The binder, an antibody Fv, covered a stretch of β-strands, an adjoining loop and the neighboring helices on coenzyme PQQ synthesis protein D (PqqD) from Actinokineospora. All structures and effects on binding described here were computed with a model, and none was measured.

Target sequence: MTLRLRPGVTIHESGDQAILLGTGRDAAYWRLNGTAKQMVTLLLDGRDVEAVVTATTALVAADAAVVRRDVENLVTALVDAKLAEDVG

Starting Fv: VH: QVQLVQSGAEVKKPGASVKVSCKASGYTFTDYFMNWVRQATGQGLEWMGGMDPYFGVKGYAQKFQGRVTMTTNTAISTAYMELSSLRSEDTAVYYCVRSPLPTFDTPYDVRLDPWGQGTLVTVSS VL: QSVLTQPPSASGTPGQRVTISCSGSSSDSSIKDVSWYQQLPGTAPKLLIYSNNKRPSGVPDRFSGSKSGTSASLAIGGLQSEDEADYYCAAYDNSSSIHPVFGGGTRLTVL

Predicted starting complex, target first:
């Protein structure tokens, strides 16, 4: 899969925080914490889920199966909220 | 103890502006969204708008677009709502209320808590 | 704008169970998570239920919430005279994560 922000959706960063901001009347707004910010950044840079899982488990002491579930849930949530789309 | 304390009641004439303050305590001000909700006497609750104090991102209800300005001073954990071009139908109690910042695992958590005590704004000739 | 519809009034006697409904538009609305608020006369609203069915600390367990499809319900069991108040539901407008919409409110009378 290849994840891309939908047209008009922007990401804004400050420190270890970021926000995703949609446009228009139905715009969504999400705060991304440090781990979620990293996951989204890697996905948008073209990394696949396993590459993101590997990079994330290298950074935090967490079980890879838990990290994979979190990445997959994040992707599903972003697509469901119409903030991102799978173009692959 | 998490608390929101608002400025006192205001009496205004039509065409004037009012600015209501809301001082937060007991939590990290920039970790939560701050909302403004009003209620005319005997009427329901009406969301006016809100903002993320950390990033300064704001959203206003369409009805108030162009008349409302919401700001914060994070150094003193205080939010402000200014409503201009007041009319008699703006007579209401104005509340500030905190909500969670939306995240991917709780994106639709409508949890308005706590509420300020309310500020009565009366607009009369 | 999304609309949340509540009955304008409800009533019951002490000890009864009363439910208050909150319905979204049938055409395009998806009610995601619903919260419920109690407003006693002359006071600010108070959170009773969030995430459809969760109670914050200090809210008695006789208050419960549920959601099915585009409709949500607040149930008050063991009705007491102090439950006489206005009750509001809230949800985010469409897929917005920052624009809450309130129901019109339900005036509960304890007879």
């Amino acid at each position: 899969m290849t994840l891309r922000l939908r047209p008009g959706v922007t990401i804004h960063e400050s420190g270890d925080q970021a926000i995703l901001l949609g446009t228009g009347r139905d715009a969504a707004y999400w705060r991304l914490n440090g781990t979620a910010k990293q996951m989204v950044t890697l996905l948008l840079d073209g990394r696949d889920v396993e590459a993101v899982v590997t990079a994330t488990t290298a950074l935090v002491a967490a079980d890879a199966a838990v990290v994979r579930r979190d990445v997959e849930n994040l992707v599903t949530a972003l697509v469901d909220a119409k903030l991102a789309e799978d173009v692959g | 103890q998490v608390q929101l304390v608002q400025s006192g009641a205001e009496v205004k004439k039509p065409g004037a502006s009012v600015k209501v303050s809301c001082k937060a305590s007991g939590y990290t001000f920039t970790d939560y969204f701050m909302n403004w909700v009003r209620q005319a006497t005997g009427q329901g609750l009406e969301w006016m708008g809100g903002m993320d104090p950390y990033f300064g991102v704001k959203g206003y209800a369409q009805k108030f677009q162009g008349r409302v300005t919401m700001t914060t001073n994070t150094a003193i954990s205080t939010a402000y709502m200014e409503l201009s071009s007041l009319r008699s139908e703006d007579t209401a109690v104005y509340y500030c209320v905190r909500s969670p910042l939306p995240t991917f695992d709780t994106p639709y958590d409508v949890r308005l808590d706590p509420w300020g005590q309310g500020t009565l704004v009366t607009v009369s000739s | 704008q999304s609309v949340l519809t509540q009955p304008p009034s409800a009533s019951g006697t002490p000890g009864q169970r009363v439910t208050i409904s909150c319905s979204g538009s049938s055409s395009d609305s998806s009610i995601k998570d619903v919260s419920w608020y109690q407003q006693l006369p002359g006071t600010a609203p108070k959170l009773l239920i969030y995430s459809n069915n969760k109670r914050p600390s200090g809210v008695p367990d006789r208050f419960s919430g549920s959601k099915s499809g585009t409709s949500a319900s607040l149930a008050i069991g063991g009705l007491q005279s102090e439950d006489e108040a206005d009750y509001y539901c809230a949800a985010y407008d469409n897929s917005s994560s920052i624009h809450p919409v309130f129901g019109g409110g339900t005036r509960l009378t304890v007879l």

Residues are numbered sequentially along each chain, without an antibody numbering scheme. At the start, heavy-chain Asp52 in CDR-H2 formed a salt bridge with target Arg31 and a hydrogen bond with target Tyr29, while heavy-chain Phe55 lay across the strands nearby. CDR-H3 ran along target Tyr29, Trp30 and Arg31 and reached the helices, and CDR-L3 also met Tyr29. Each step edited the parent sequence, meaning the best design up to that point, and was compared with it.

In step 1, heavy-chain Phe104Trp was predicted to improve binding. At this CDR-H3 position, phenylalanine had rested against target Trp30, Ala36 and Leu74. Tryptophan kept Trp30 and Leu74 and reached Asn73 in place of Ala36. The broader indole probably covered this largely nonpolar patch between strand and helix more fully. Although heavy-chain Val57 lost touch with target Leu21, and heavy-chain Pro102 with target Trp30, the edit entered the parent sequence.

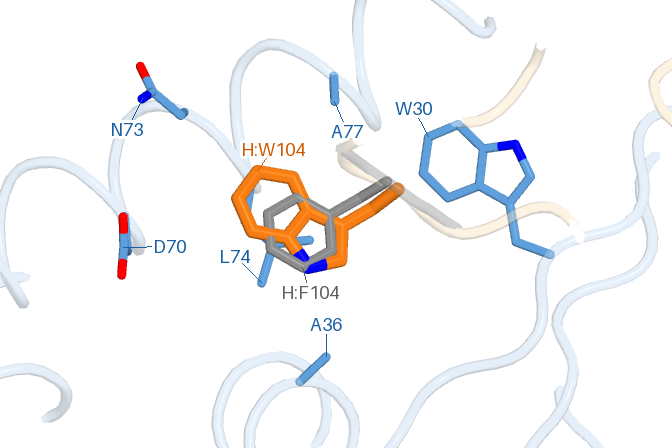
Heavy-chain Phe104Trp beside target Trp30, Asn73 and Leu74, with the old side chain in gray, the new one in orange and target residues in blue. Each close-up shows one of several predicted models, with close polar atoms joined by dashes; the discussion ignores those that don't recur across predictions.

Step 2 paired light-chain Asn94Ser and Ser97Asn in CDR-L3, and predicted binding was essentially unchanged. Position 94 went from having no stable contact to grazing target Arg25. Asn97 preserved the serine's hydrogen bond to the backbone of target Tyr29 and also leaned against Ala28 and Tyr29. The extra contact brought no evident benefit, and the pair was not kept.

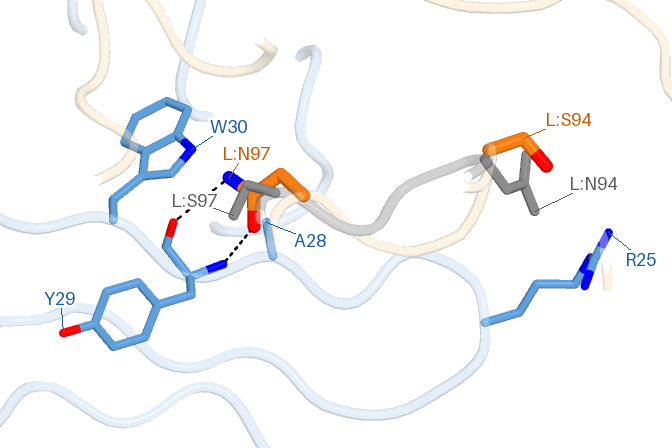
Light-chain Asn94Ser and Ser97Asn near target Arg25, Ala28 and Tyr29.

With heavy-chain Tyr54Asn, in step 3, predicted binding was weaker. In the parent sequence, this CDR-H2 tyrosine hydrogen-bonded to both the side chain and backbone of target Ser14 and lay against Ser14 and Gln17. Asparagine only brushed Gln17 and Arg31. Though polar, it was probably too short to reach Ser14, and tyrosine stayed.

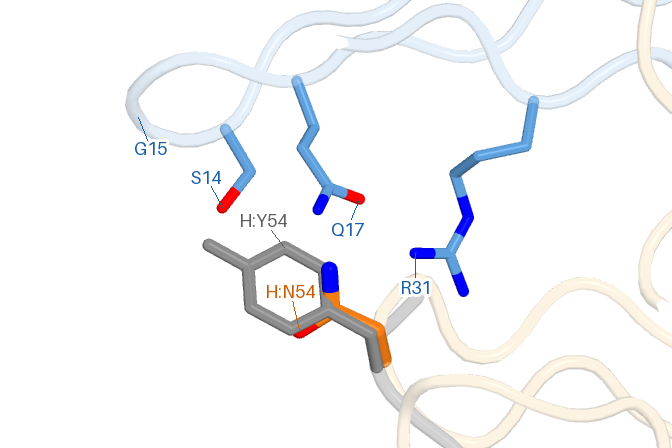
Heavy-chain Tyr54Asn near target Ser14, Gln17 and Arg31.

Step 4, heavy-chain Phe55Leu, was predicted to impair binding severely. The phenyl ring had been nestled among target Ser14, Gln17, Ala18, Ile19 and Arg31, and with leucine the complex could not be modelled reliably. Hydrophobicity alone thus seemed insufficient, suggesting that this strand surface needed a broad, flat ring. The edit was discarded.

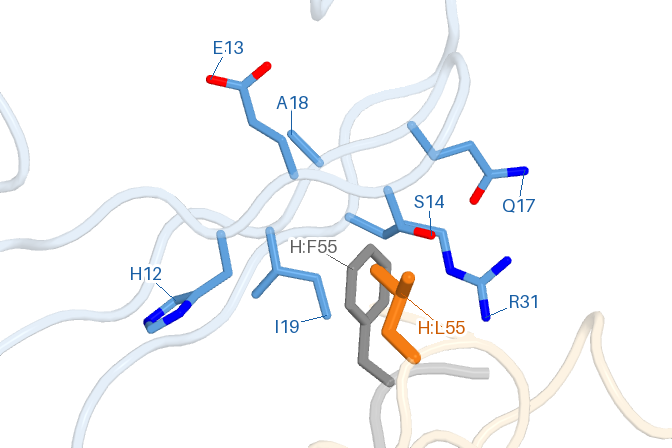
Heavy-chain Phe55Leu among target Ser14, Gln17, Ala18, Ile19 and Arg31.

Step 5 combined heavy-chain Asp52Leu, Val57Asp and Pro102Phe with light-chain Ser96Gly, and predicted binding was far weaker. No dependable binding mode emerged. In the parent sequence, all three heavy-chain residues touched target Tyr29, Asp52 and the Pro102 backbone also bonded to target Arg31, and Ser96 skimmed target Asp26. Leucine could not replace the aspartate's salt bridge or hydrogen bond, while the other heavy-chain edits brought charge and bulk beside Tyr29. Any of these could have contributed, and all four edits were dropped.

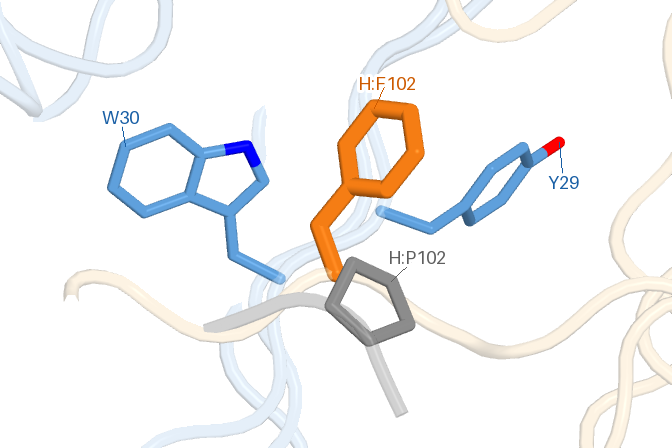
Heavy-chain Pro102Phe next to target Tyr29 and Trp30.

Step 6 tested light-chain Ser97Asn alone, with no appreciable effect on predicted binding. Asparagine again held the hydrogen bond to the target Tyr29 backbone and added contact with that residue, while heavy-chain Pro107 drew away from target Trp30. Either small polar side chain apparently served here, and the parent sequence stood.

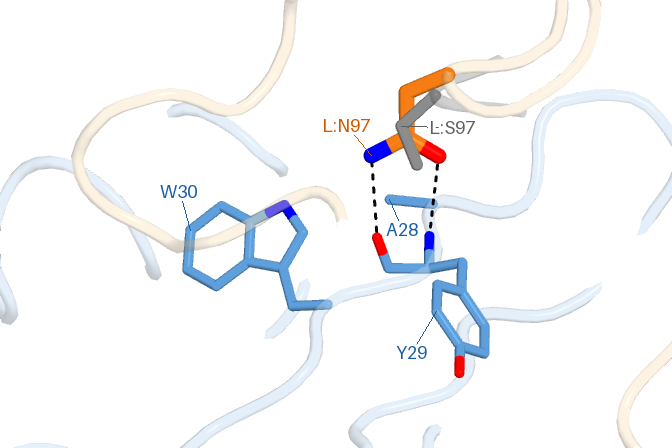
Light-chain Ser97Asn alongside target Ala28, Tyr29 and Trp30.

Heavy-chain Tyr54Glu and light-chain Ile98Leu, made together in step 7, left predicted binding about the same. Glutamate gave up the tyrosine's close packing and its bond to the target backbone, but still hydrogen-bonded to target Ser14, perhaps because it reached farther than asparagine. Leucine sat against target Tyr29 as isoleucine had. Neither edit was adopted at this step.

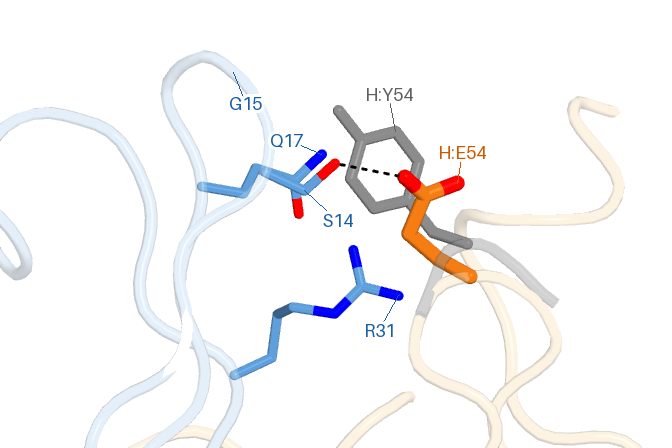
Heavy-chain Tyr54Glu near target Ser14, Gln17 and Arg31.

Step 8 introduced heavy-chain Met34Ile and Tyr54Glu with light-chain Ser97Asn and Pro100Ile, and predicted binding was stronger. Glu54 hydrogen-bonded to target Ser14 and lay against it, and Asn97 behaved as in step 6. Heavy-chain Phe33 newly met target Tyr29, while heavy-chain Pro107 left target Trp30. Positions 34 and 100 had no lasting target contact before or after. Since the other two edits had shown no benefit in earlier steps, these two may have helped indirectly by shaping the loops, but no edit could be credited individually. All four passed into the parent sequence.

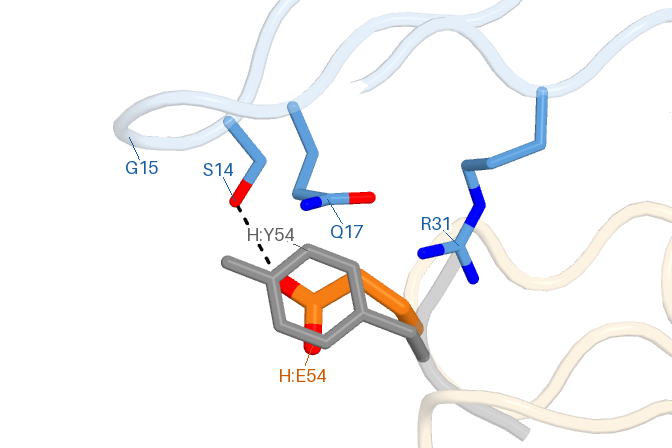
Heavy-chain Tyr54Glu with target Ser14, Gly15, Gln17 and Arg31.

In step 9, heavy-chain Asp31Ser and Val57Arg were predicted to impair binding. The CDR-H1 serine lost the aspartate's glancing contact with target Arg31. Arg57 kept target Tyr29 and extended to Leu21, and heavy-chain Glu54 gained contact with target Arg31. The added contacts did not explain the decline, which might have reflected removing a negative charge and adding a positive one near the target's arginine. The pair was rejected.

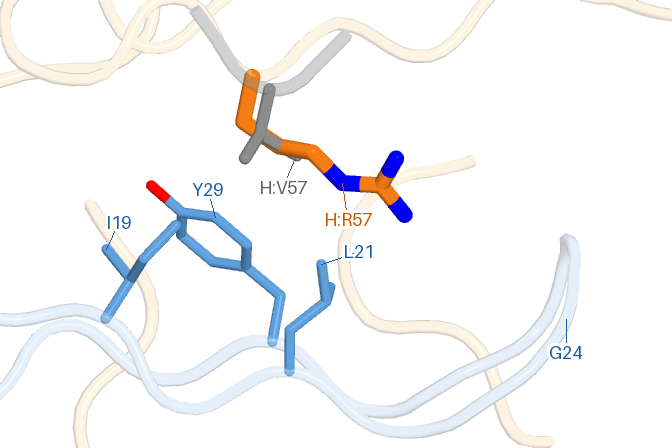
Heavy-chain Val57Arg beside target Ile19, Leu21 and Tyr29.

Step 10 made heavy-chain Asp31Glu and Trp104Leu with light-chain Ser95Asn and Ser96Asp, and predicted binding weakened. Leu104 still met target Trp30 and Leu74 but fell short of Asn73, although heavy-chain Pro107 returned to Trp30. Glu31 lost the faint contact with target Arg31, Asn95 sat more loosely against target Asp26, and Asp96 grazed target Ala27 and Ala28. Loss of the indole was a plausible but unisolated cause, and none of the edits was retained.

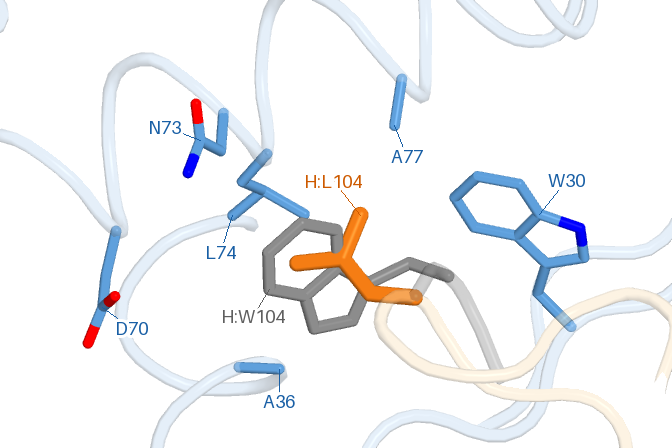
Heavy-chain Trp104Leu near target Trp30, Asn73 and Leu74.

For heavy-chain Val57Ile and Pro102Asp, in step 11, predicted binding was weaker. Isoleucine added target Ile19 and Leu21 to the valine's contact with Tyr29. Asp102 kept the backbone-to-backbone hydrogen bond with target Arg31 but lost the proline's contact with Tyr29, which heavy-chain Leu101 now touched. Trading a rigid, nonpolar ring for a charge may have outweighed the added packing. The parent sequence was unchanged.

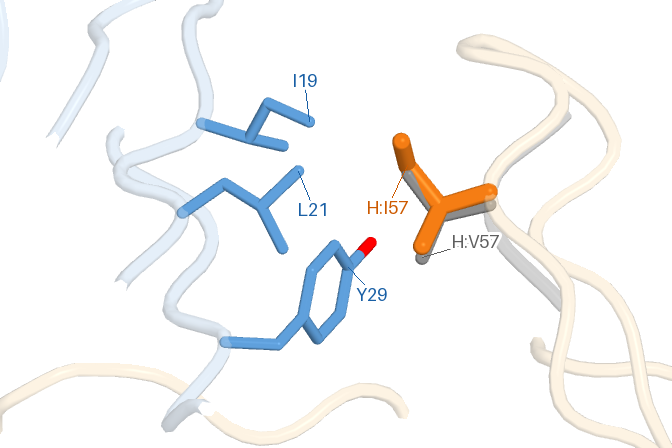
Heavy-chain Val57Ile against target Ile19, Leu21 and Tyr29.

Step 12, heavy-chain Leu101Arg with light-chain Ser96Ala, was predicted to impair binding greatly. The model found no convincing placement for this Fv. Leu101 had lain against target Arg31, whereas Ser96 had no regular partner, so repulsion between the two arginines was the likelier explanation. Both edits were set aside.

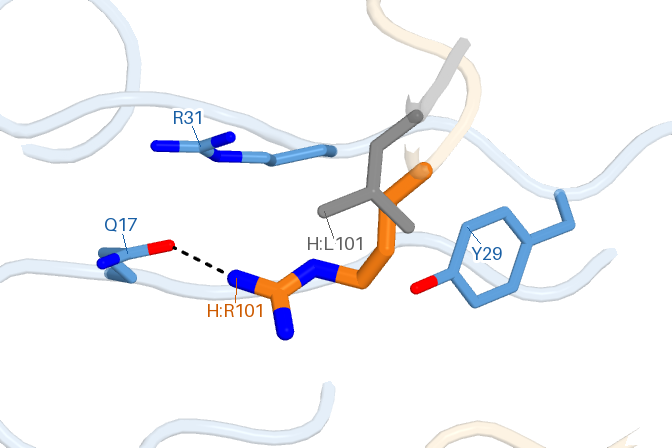
Heavy-chain Leu101Arg near target Gln17, Tyr29 and Arg31.

Step 13, heavy-chain Leu101Val with light-chain Ile98Leu, was predicted to improve binding. Val101 stayed against target Arg31 and Leu98 against target Tyr29, so the contacts offered no explanation. Both changes preserved nonpolar character while altering branching, which may have refined the fit. Their separate contributions were unresolved, and both joined the parent sequence.

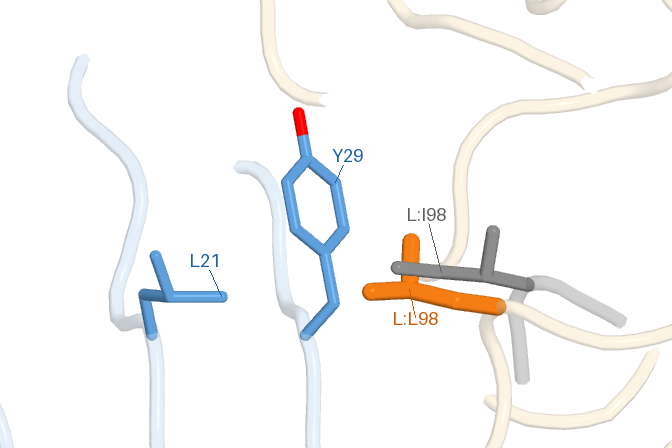
Light-chain Ile98Leu beside target Leu21 and Tyr29.

Step 14 brought together heavy-chain Phe33Trp, Glu54Lys and Trp104Pro with light-chain Lys32Pro, and predicted binding declined. Lys54 lost the hydrogen bond to target Ser14 and lay against Gln17 and the like-charged Arg31. Pro104 kept target Trp30 and Leu74 but exchanged Asn73 for Leu32, and heavy-chain Pro107 regained Trp30. Trp33 maintained contact with target Tyr29, while light-chain position 32 remained out of contact. The changes at 54 and 104 were both reasonable suspects, and the set was not carried forward.

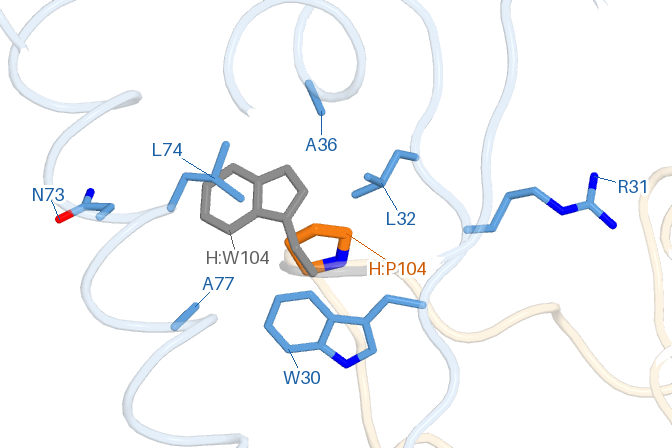
Heavy-chain Trp104Pro near target Trp30, Leu32, Asn73 and Leu74.

With heavy-chain Trp104Tyr and Arg111Tyr, in step 15, predicted binding was much weaker. Tyr104 touched target Trp30, Ala36 and Leu74, like the original phenylalanine, and missed Asn73. Position 111 had no persistent target contact in either form. Heavy-chain Pro102 also parted from target Tyr29, and light-chain Asn97 lost its hydrogen bond to that residue's backbone. These wider losses suggested a shift of the loops, which either edit could have caused. Neither was kept.

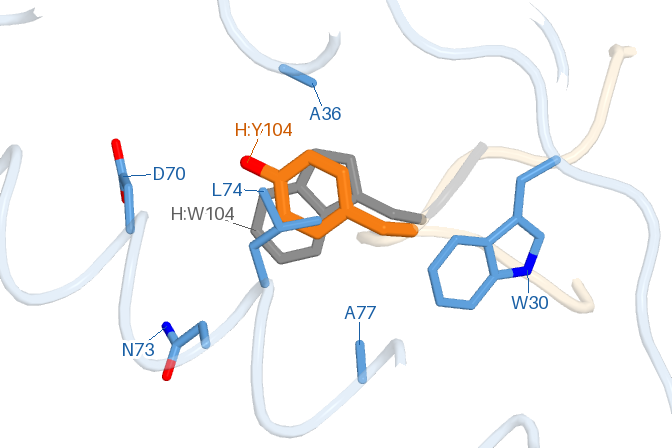
Heavy-chain Trp104Tyr among target Trp30, Ala36, Asn73 and Leu74.

In step 16, heavy-chain Phe55Ala and Pro107Arg with light-chain Asn97Ala and Leu98Phe were predicted to impair binding sharply. Phe55 had spanned target His12 to Ser14, Gln17 to Ile19, and Arg31, whereas alanine reached only Ile19. Ala97 lost the hydrogen bond to target Tyr29 and touched Ala27 instead. Arg107 lost a marginal contact with target Trp30, and Phe98 stayed on Tyr29. New contacts from heavy-chain Glu54, Val57 and Val101 evidently did not compensate. The result agreed with step 4 on the value of the ring at position 55, though other edits may have contributed, and the set was discarded.

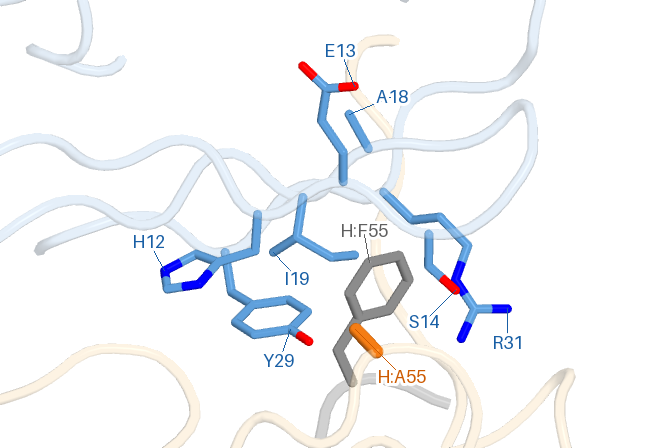
Heavy-chain Phe55Ala near target His12, Ser14, Ile19 and Arg31.

Light-chain Ser96Asp, in step 17, made little difference to predicted binding. Like serine, aspartate only skimmed target Arg25 and Ala27, forming no salt bridge, while light-chain Ser95 settled against target Asp26. The position seemed too peripheral for the charge to matter, and serine was retained.

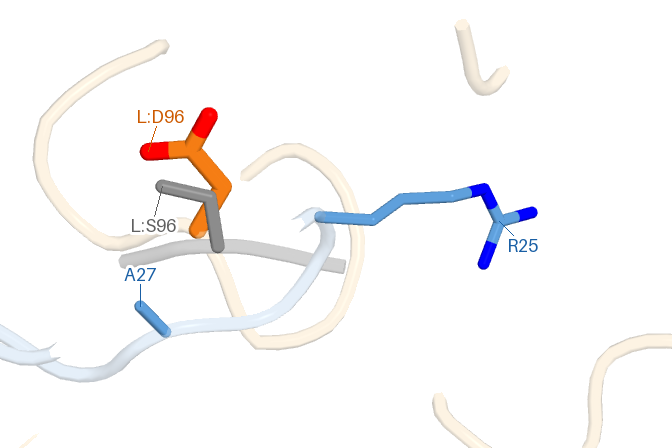
Light-chain Ser96Asp near target Arg25 and Ala27.

The best design overall came from step 13. It carried heavy-chain Met34Ile, Tyr54Glu, Leu101Val and Phe104Trp, and light-chain Ser97Asn, Ile98Leu and Pro100Ile. Its predicted binding was far stronger than that of the starting Fv, with moderate confidence in the modelled interface.

Final Fv: VH: QVQLVQSGAEVKKPGASVKVSCKASGYTFTDYFINWVRQATGQGLEWMGGMDPEFGVKGYAQKFQGRVTMTTNTAISTAYMELSSLRSEDTAVYYCVRSPVPTWDTPYDVRLDPWGQGTLVTVSS VL: QSVLTQPPSASGTPGQRVTISCSGSSSDSSIKDVSWYQQLPGTAPKLLIYSNNKRPSGVPDRFSGSKSGTSASLAIGGLQSEDEADYYCAAYDNSSNLHIVFGGGTRLTVL

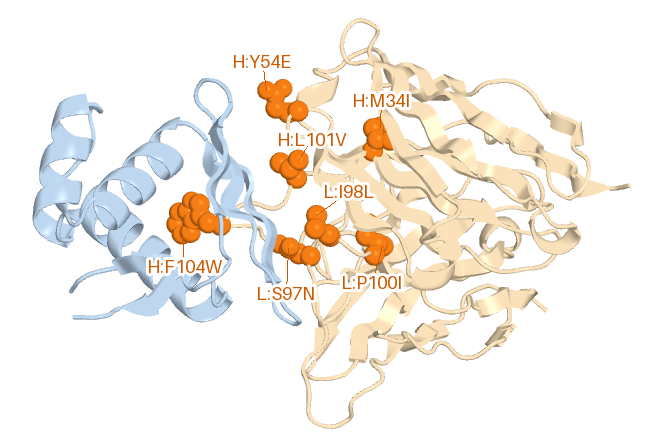
The whole final complex, with the target in pale blue, the binder in pale orange and the side chains that differ from the start as orange spheres.

Taken together, the predictions favored two aromatic anchors on the heavy chain: phenylalanine at 55, across the target strands around Ile19, and tryptophan at 104, against target Trp30, Asn73 and Leu74. Between them, the preferred designs met target Arg31 with the heavy-chain Asp52 salt bridge, backbone hydrogen bonds from heavy-chain Thr30 and Pro102, and a compact nonpolar residue at heavy-chain 101. They surrounded target Tyr29 with heavy-chain Phe33, Val57 and Pro102 and light-chain Leu98, while serine or asparagine at light-chain 97 bonded to its backbone. Heavy-chain 54 was best served by a side chain able to hydrogen-bond to target Ser14, either tyrosine or glutamate. The predictions disfavored shrinking either anchor and, on evidence from combined edits only, replacing heavy-chain Asp52 or Pro102 or placing positive charge near target Arg31.